# Side-chain substitutions in an antibody Fv modelled against a TusA family sulfurtransferase

The starting design is an antibody Fv set against the loops and helices of a TusA family sulfurtransferase from Myxococcota, possibly a single domain of that protein. Every structure and effect described here is predicted, and none rests on measured binding.

Target: MAAHELDCKGLNCPMPIVRLSQAMRRLTAGEVIVIEADDPAFRADLEAWVRRFGHVIETFDAVTDRIVRATVKKS

Starting design: VH: EVQLVESGGGLVQPGGSLRLSCAASGFTISSSETTWVRQAPGKGLEWIGYIYGGRGTIYYASWAKSRSTISRDTSKNTVYLQMGSLRAEDMAVYYCARRDNSGAFRYDAWGQGTTVTVSS VL: AIRMTQSPSSFSASTGDRVTITCQASESVEFLRSWYQQKPGKAPKLLIYYADDLESGVPSRFSGSGSGTDFTLTISSLQPEDFATYYCAQIVVGGQPQIVFGGGTKVEIK

The two are predicted to dock like this:
């Protein structure tokens, strides 16, 4: 099935995680979502969030100096 | 050493305005979030608004939006709160607090507060 | 409208007691929760962030827990320095971020 994507560039903490949490409700276990964000706190927020809810960060890439792209798998 | 020092409190008349300063040291305000919180005598904490990031994005509490302005002067590493149309209910200790990039909603450093008294 | 109910508003306890303070929000962002301690005449002090992460320097007798709309602060064995007022806090989002504090819980010496 087509990948799920979120564009959270330009959103400040905590909005990228809020958007991700909302989107994750619509997924089933094993599905992935790709999220881009440029808020400096995003990595720390994402790591804490996936740890608490048991999801998995599959990839975390720097797209530019500020923009990161993460692939997150719903467990 | 991270420190925040509020100033600008004092006695104001109803209908007047206040301009508070939050001078920061040990961190750069343009790379963090600085929030204003107040506490009326004997009451709980009430969020006013914050300014965040290099772009200076500002969010206000719904009750504060119409009469409050948060701003900053990055050359002085200082954040400001200006509030107009003051009433008795605005009498409070006003705190500033900061959050760095280590976690959402982690206000790990607070100033000691500045007191605003509103009298008739 | 986002509401935060913190209970109890006050109670008396003895050193060594287990203390539980509860907050209930009308909306849940289960992750974006913090707890603060405040002593008279002082600024609030952060205890817990990310719902259950302990701030550096905070004793391990403090813990956060909860799911859905309810979350709690627990002090496993109350110490003399823990008599204070405690506030829960949450970031909630209906359109833009809003920070909401609970009404506070005053823990008094029995």
């Amino acid at each position: 099935m087509a990948a799920h994507e979120l564009d959270c560039k330009g959103l400040n903490c905590p909005m990228p995680i809020v958007r991700l949490s909302q989107a994750m409700r619509r997924l089933t276990a094993g599905e992935v979502i790709v999220i881009e964000a440029d808020d400096p706190a995003f990595r720390a927020d994402l790591e804490a969030w996936v740890r608490r809810f048991g999801h998995v960060i599959e990839t975390f890439d720097a797209v530019t100096d500020r923009i990161v792209r993460a692939t997150v798998k719903k467990s | 050493e991270v420190q925040l020092v509020e100033s600008g409190g004092g006695l104001v008349q109803p209908g007047g305005s206040l301009r508070l300063s939050c001078a920061a040291s040990g961190f750069t305000i343009s790379s963090s979030e600085t929030t204003w919180v107040r506490q009326a005598p004997g009451k709980g904490l009430e969020w006013i608004g914050y300014i965040y990031g290099g772009r200076g994005t500002i969010y206000y509490a719904s009750w504060a939006k119409s009469r409050s302005t948060i701003s900053r002067d990055t050359s002085k590493n200082t954040v400001y709160l200006q509030m107009g149309s003051l009433r008795a209910e605005d009498m409070a200790v006003y705190y500033c607090a900061r959050r760095d990039n280590s976690g959402a909603f982690r206000y790990d450093a607070w100033g000691q507060g500045t007191t605003v008294t509103v009298s008739s | 409208a986002i509401r935060m109910t913190q209970s109890p508003s006050s109670f008396s306890a003895s050193t060594g007691d287990r203390v539980t303070i509860t907050c209930q929000a009308s909306e849940s962002v289960e992750f974006l929760r913090s707890w603060y301690q405040q002593k008279p005449g002082k600024a609030p002090k952060l205890l817990i962030y990310y719902a259950d992460d302990l701030e550096s320097g905070v004793p391990s007798r403090f813990s956060g827990s909860g799911s859905g709309t309810d979350f709690t602060l627990t002090i496993s064995s109350l110490q003399p320095e823990d008599f204070a007022t405690y506030y829960c806090a949450q970031i909630v989002v209906g359109g833009q971020p809003q920070i909401v504090f609970g009404g506070g819980t005053k823990v008094e010496i029995k």

Numbering is sequential along each chain. Antibody residues carry the label VH or VL, and unlabelled residues belong to the target.

VH mainly faces two target loops, Gly10 to Pro14 and Asp38 to Pro40. VH Tyr52 lies against Asn12 and hydrogen-bonds to Asp39, while VH Arg99 rests on Cys13. VL covers Pro14 and the adjoining helices: VL Phe31 meets Ile17, Asp45, Ala48 and Trp49, VL Tyr50 hydrogen-bonds to Asp45, and VL Asp52 and VL Asp53 form salt bridges with Arg52 and Arg51, respectively.

## 1. VL p.Tyr50Asn

Within the binder, VL p.Tyr50Asn decreases predicted affinity for the target. The CDR-L2 tyrosine lies across Asp45 and Ala48, hydrogen-bonding to both the side chain and the backbone of Asp45, whereas asparagine only grazes Arg52. The shorter side chain probably cannot supply the same reach and surface. A new salt bridge from VH Arg55 to Asp38 does not compensate, and the starting design is retained.

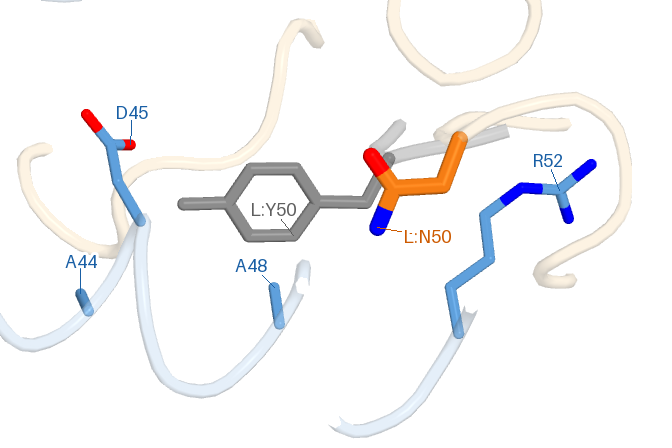
VL p.Tyr50Asn near Ala44, Asp45, Ala48 and Arg52, with the old side chain gray, the new one orange and target residues blue. Throughout, dashed lines are the polar contacts of just the one model drawn; the description keeps to bonds found in a majority of the models.

## 2. VH p.Tyr52Gln/p.Arg99Lys and VL p.Tyr50Gly/p.Ile91Lys

Predicted affinity following VH p.Tyr52Gln/p.Arg99Lys and VL p.Tyr50Gly/p.Ile91Lys turns out far lower. The mutant cannot be placed reliably on the target, so its contacts are unknown. It removes both tyrosines that bond to target aspartates, alters the residue on Cys13 and puts a charge where VL Ile91 meets the nonpolar Pro14. Any of these could contribute, and none is kept.

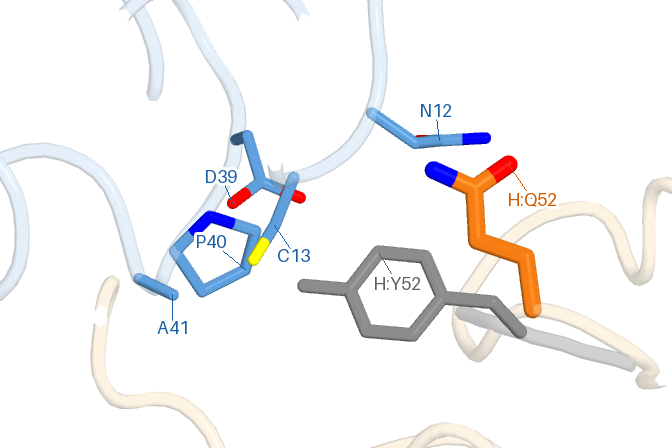
VH p.Tyr52Gln near Asn12, Cys13 and Asp39, with the mutant superimposed on the earlier design's pose.

## 3. VH p.Gly54Tyr and VL p.Ile99Leu

VH p.Gly54Tyr with VL p.Ile99Leu is a predicted improvement on the best design so far. In CDR-H2, a glycine without stable contacts becomes a tyrosine that leans on Pro40 and Arg66 and hydrogen-bonds to the Asp38 backbone. VH Arg55 also pairs with Asp38, although VL loses some nonpolar contacts. VL position 99 stays off the target with either residue. The added ring is the likelier cause, but it is not tested alone, and both substitutions are carried forward.

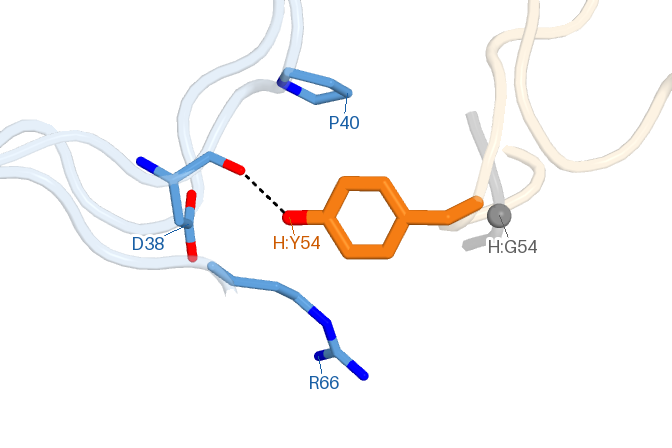
VH p.Gly54Tyr beside Asp38, Pro40 and Arg66.

## 4. VH p.Phe105Lys

The predicted effect of VH p.Phe105Lys on binding, judged against the best design so far, is an improvement. The CDR-H3 phenylalanine touches Pro14, while lysine makes no lasting contact. VL Phe31 regains contact with Asp45, but VH Asn101 leaves Pro40 and VH Ala104 loses its backbone bond to Asp45. These shifts do not readily explain the gain. The lysine is kept.

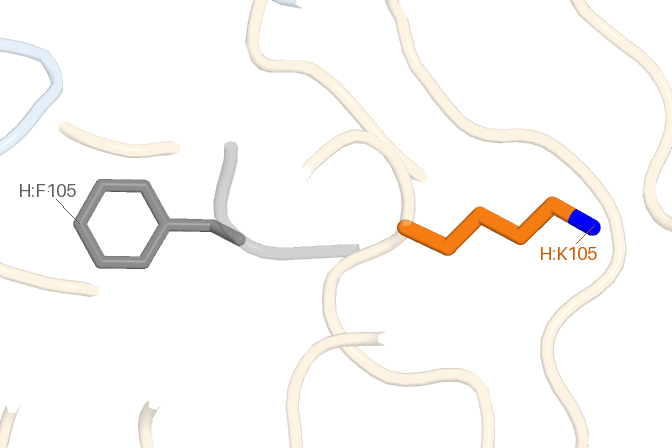
VH p.Phe105Lys, with the old binder superimposed on the new pose and no target residue near enough to draw.

## 5. VH p.Ser31Gln and VL p.Tyr50Asp

The mutant carrying VH p.Ser31Gln and VL p.Tyr50Asp is expected to bind far more weakly. VH position 31, in CDR-H1, has no stable contact before or after. VL Asp50 forms a salt bridge with Arg52 but abandons the tyrosine's packing and hydrogen bonds along Ala44, Asp45 and Ala48. As with asparagine, a short polar group seems a poor replacement for the ring. Both substitutions are discarded.

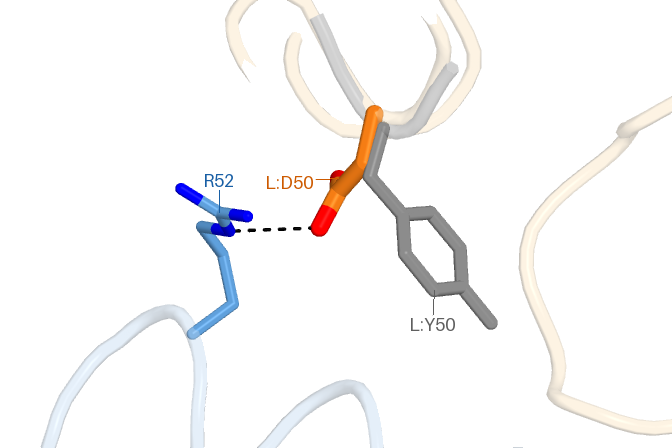
VL p.Tyr50Asp and Arg52, with the old binder superimposed on the new pose.

## 6. VL p.Phe31Arg/p.Val93Thr

When VL p.Phe31Arg/p.Val93Thr is applied, binding should weaken sharply. No dependable pose emerges. In the parent, VL Phe31 in CDR-L1 covers a largely hydrophobic patch including Ile17, Ala48 and Trp49, and VL Val93 in CDR-L3 meets Met15 and Val18. Bringing a charge and a hydroxyl to these surfaces is plausibly costly, though the two effects cannot be separated. Neither is adopted.

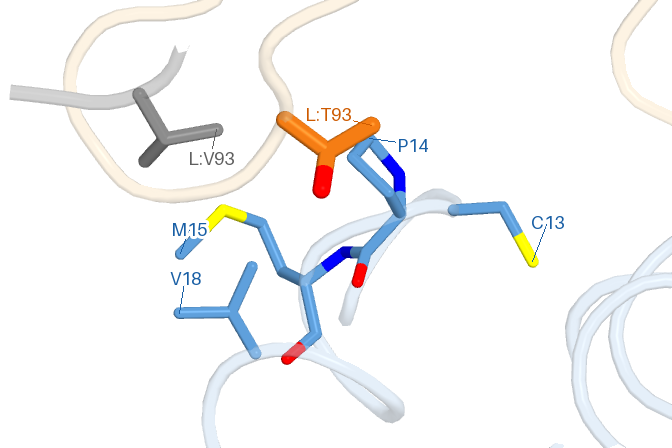
VL p.Val93Thr near Pro14, Met15 and Val18, with the mutant superimposed on the earlier design's pose.

## 7. VH p.Tyr50Asn/p.Tyr59Trp/p.Arg106Tyr and VL p.Glu30Arg

Together, VH p.Tyr50Asn/p.Tyr59Trp/p.Arg106Tyr and VL p.Glu30Arg decrease predicted affinity. VH Trp59 spreads over Asn12, Pro14 and Met15, where tyrosine only skims Asn12. VH position 50 remains out of contact, and VH position 106 remains marginal. VL Arg30 still touches Phe53 but forfeits the glutamate's salt bridge to Arg52. Reversing the charge beside a target arginine may outweigh the added aromatic surface, and the mutant is set aside.

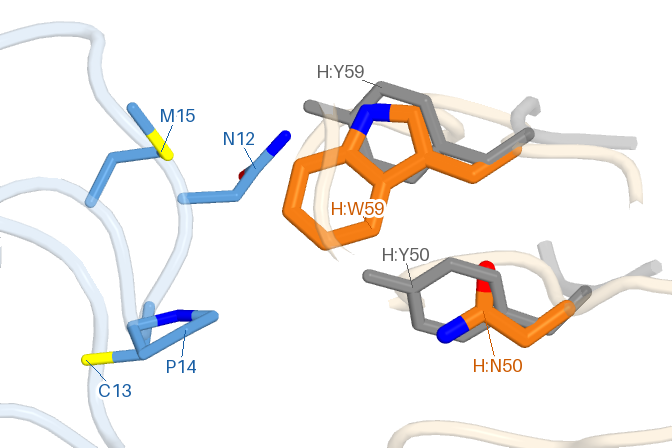
VH p.Tyr59Trp and p.Tyr50Asn, shown with Asn12, Cys13, Pro14 and Met15.

## 8. VH p.Arg99Gly and VL p.Asp53Glu

Computed affinity following VH p.Arg99Gly and VL p.Asp53Glu is lower. VL Glu53 preserves the salt bridge to Arg51, while VH Gly99 loses the arginine's light contacts with Cys13, Asp39 and Ala41. So small a contact change explains little, although glycine may also loosen CDR-H3. The best design so far stands.

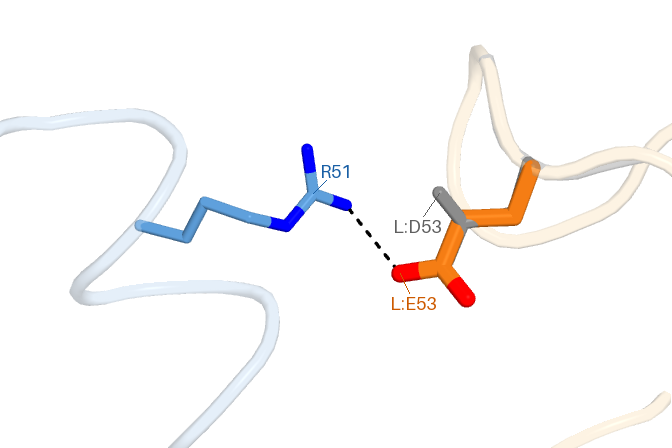
VL p.Asp53Glu beside Arg51.

## 9. VH p.Tyr54Trp/p.Thr57Asp/p.Asn101Ser and VL p.Pro97Gln

VH p.Tyr54Trp/p.Thr57Asp/p.Asn101Ser with VL p.Pro97Gln is predicted to improve on the best design so far. In CDR-L3, VL Gln97 gives up the proline's contact with Met15, stays against Pro14 and adds a hydrogen bond to the Cys13 backbone, which a proline side chain cannot make. VH Asp57 maintains the bond to Asn12, and VH Arg99 gains a salt bridge to Asp45. VH Trp54 loses the tyrosine's contact with Arg66, and VH position 101 stays clear of the target. The new polar interactions may account for the gain, but no substitution is isolated. All four are carried forward.

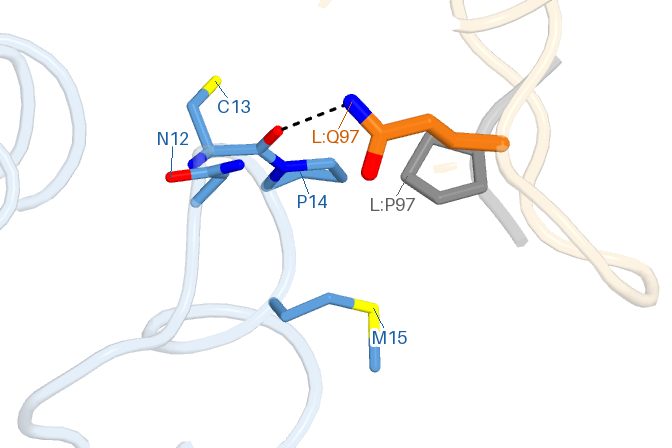
VL p.Pro97Gln beside Asn12, Cys13, Pro14 and Met15.

## 10. VL p.Phe31Leu/p.Tyr50Arg/p.Asp52Asn/p.Asp53Leu

The modelled effect of VL p.Phe31Leu/p.Tyr50Arg/p.Asp52Asn/p.Asp53Leu on binding is a large reduction. VL Leu31 reaches only Ala48, leaving Ile17, Asp45 and Trp49, and VL Arg50 trades the tyrosine's network for a salt bridge to Asp45. Neutralizing the two aspartates removes the pairing with Arg51 and a faint contact with Arg52, which also loses its bond to the VL Gly66 backbone. The helix thus loses aromatic cover and complementary charge at once, a likely reason for the drop. Nothing is retained.

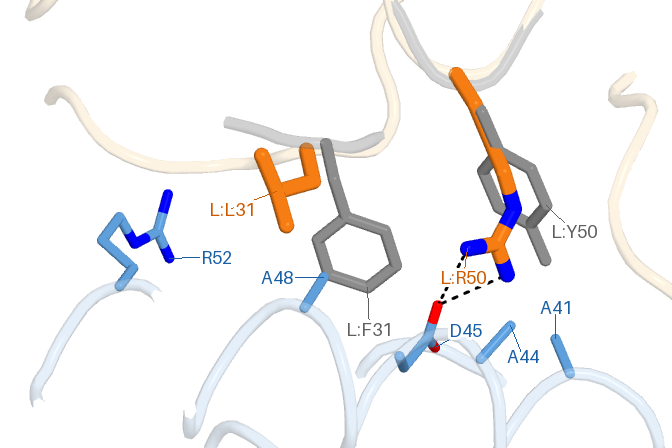
VL p.Tyr50Arg/p.Phe31Leu near Ala44, Asp45, Ala48 and Arg52, with the old binder superimposed on the new pose.

## 11. VH p.Tyr52Asn/p.Tyr59Gly/p.Gly103Trp and VL p.Leu32Lys

The mutant combining VH p.Tyr52Asn/p.Tyr59Gly/p.Gly103Trp and VL p.Leu32Lys is expected to bind much less well. VH Asn52 bonds to Asn12 but releases Cys13 and Asp39, VH Gly59 drops a hydrogen bond to Asn12, and VH Trp103, despite its bulk, only brushes Ala41 and Ala44. VL Lys32 stays on Pro14, adds Cys13 and pairs with Asp45, while VH Arg99 loses that partner and VL Gln97 lets go of the loop. The weakened hold around Cys13 probably contributes, and the mutant is dropped.

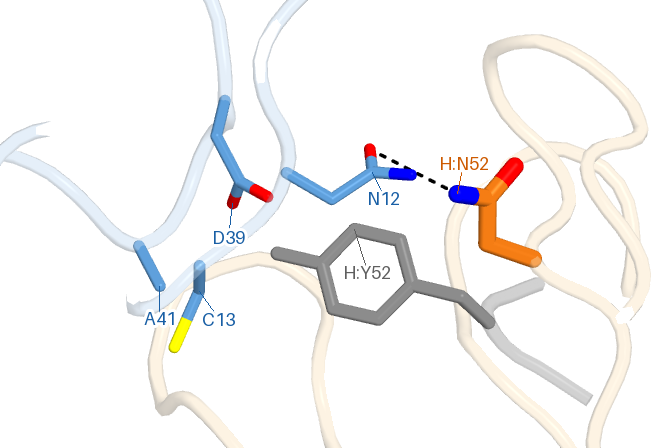
VH p.Tyr52Asn near Asn12, Cys13, Asp39 and Ala41.

## 12. VH p.Tyr52Ser

With VH p.Tyr52Ser, binding should weaken. The tyrosine links the two target loops, its ring against Asn12 and Cys13 and its hydroxyl bonded to Asp39. Serine hardly reaches Asn12, and VL Gln97 also loses its bond to Cys13, although VH Trp54 now meets Asp38. This single substitution suggests that a hydroxyl is of little use here without the ring that positions it. Tyrosine stays.

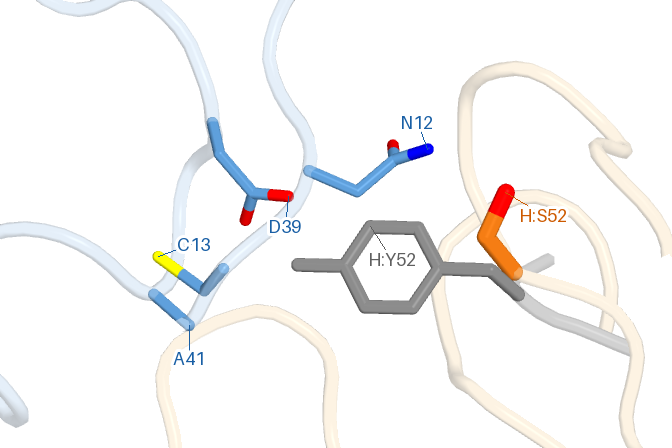
VH p.Tyr52Ser near Asn12, Cys13, Asp39 and Ala41.

## 13. VH p.Trp54Tyr/p.Asp57Glu and VL p.Ile91Thr/p.Val93Ile

In combination, VH p.Trp54Tyr/p.Asp57Glu and VL p.Ile91Thr/p.Val93Ile greatly decrease predicted affinity. The VH changes appear benign: VH Tyr54 gains contacts with Pro40 and Arg66, and VH Glu57 still bonds to Asn12. In CDR-L3, however, both residues leave Pro14, with VL Thr91 losing stable contact and VL Ile93 moving to Val18. Reduced nonpolar cover of the proline is a plausible but unproven cause. None of the four is kept.

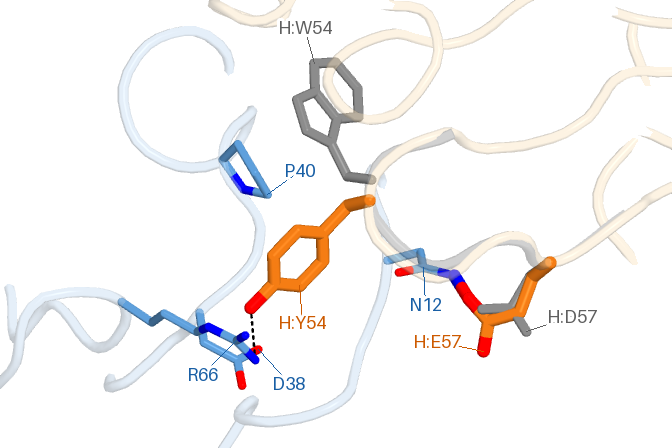
VH p.Trp54Tyr/p.Asp57Glu with Asn12, Asp38, Pro40 and Arg66.

## 14. VH p.Tyr52Phe/p.Asp57Asn and VL p.Phe31Ile/p.Ile91Thr

Predicted affinity after VH p.Tyr52Phe/p.Asp57Asn and VL p.Phe31Ile/p.Ile91Thr turns out much lower. VH Phe52, lacking the hydroxyl, keeps Asn12 but loses Asp39 and Cys13, while VH Asn57 preserves the bond to Asn12. VL Ile31 shifts from Ile17 toward Ala48 and Arg52. VL Thr91 scarcely meets Pro14, and VL Gln97 withdraws from it too. Several modest losses may be adding up, and the best design so far is unchanged.

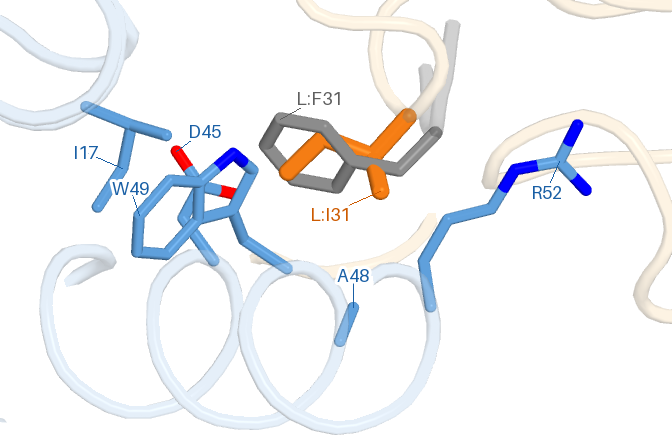
VL p.Phe31Ile among Ile17, Asp45, Ala48, Trp49 and Arg52.

## 15. VH p.Arg99Phe

VH p.Arg99Phe is a large predicted regression from the best design so far. The CDR-H3 arginine lies against Cys13 and forms a salt bridge with Asp45, whereas phenylalanine holds no contact. Elsewhere, Arg52 exchanges VL Glu30 for VL Asp52 as its partner. The position appears to suit a long, flexible cation that can reach the acidic side chain, and arginine is retained.

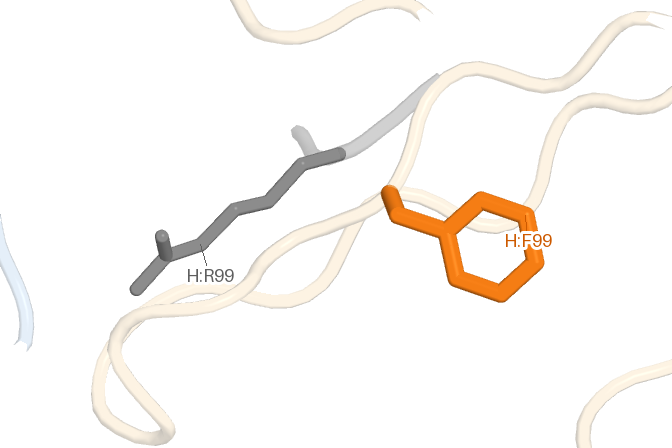
VH p.Arg99Phe, with the old binder superimposed on the new pose and no target residue within drawing range.

## 16. VL p.Phe31Ile/p.Tyr50Phe

Judged against the best design so far, the predicted effect of VL p.Phe31Ile/p.Tyr50Phe is a reduction in binding. VL Phe50 still covers Ala44, Asp45 and Ala48 but makes none of the tyrosine's hydrogen bonds, and VL Ile31 again leaves Ile17 for Ala48 and Arg52. The hydroxyl probably matters as well as the ring, although the isoleucine may share responsibility. Neither substitution is adopted.

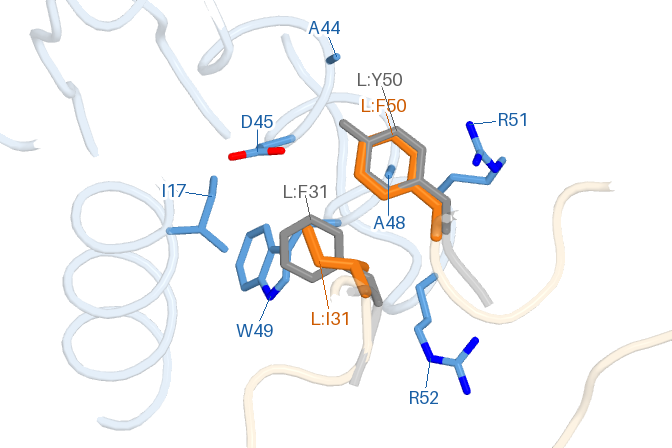
VL p.Phe31Ile/p.Tyr50Phe with Ile17, Ala44, Asp45, Ala48, Trp49 and Arg52.

## The final design and what the target favors

The best design overall is mutant 9, which has a confidently modelled interface and is predicted to bind far better than the starting design. Relative to the start, it carries VH p.Gly54Trp/p.Thr57Asp/p.Asn101Ser/p.Phe105Lys and VL p.Pro97Gln/p.Ile99Leu.

Final design: VH: EVQLVESGGGLVQPGGSLRLSCAASGFTISSSETTWVRQAPGKGLEWIGYIYGWRGDIYYASWAKSRSTISRDTSKNTVYLQMGSLRAEDMAVYYCARRDSSGAKRYDAWGQGTTVTVSS VL: AIRMTQSPSSFSASTGDRVTITCQASESVEFLRSWYQQKPGKAPKLLIYYADDLESGVPSRFSGSGSGTDFTLTISSLQPEDFATYYCAQIVVGGQQQLVFGGGTKVEIK

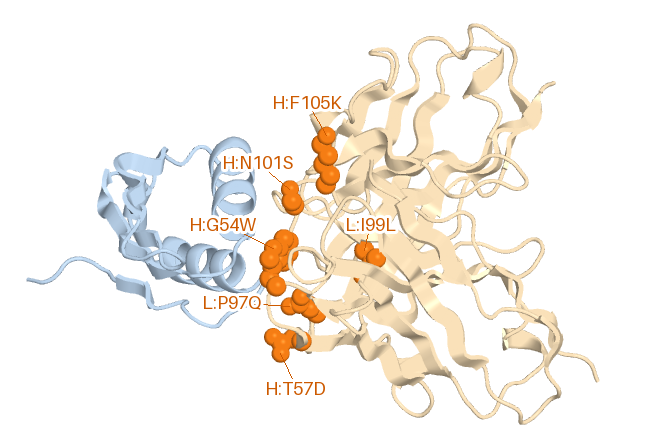
The final complex, with the target pale blue, the binder pale orange and side chains that differ from the start as orange spheres.

The predictions favor two tyrosines that combine packing with hydrogen bonding, VL Tyr50 along Ala44, Asp45 and Ala48, and VH Tyr52 between Asn12, Cys13 and Asp39. They also favor VH Arg99, which spans Cys13 and Asp45. Each of these three positions is supported by a single-substitution mutant.

Evidence for the rest comes from combined substitutions and modelled contacts. It favors phenylalanine at VL 31 against Ile17 and Trp49, and aliphatic side chains at VL 32, 91 and 93 around Pro14. Polar groups suit the neighboring loop, where VH Arg55, VH Asp57 and VH Tyr59 bond to Asn12 and VL Gln97 bonds to the Cys13 backbone. Acidic residues at VL 30 and 53 complement Arg52 and Arg51.

The changes to avoid, on these predictions, are shrinking either tyrosine, replacing VH Arg99 and, less certainly, making the hydrophobic contacts polar or removing the acids that face the target arginines. A new salt bridge or extra aromatic surface does not rescue any mutant that gives up these interactions.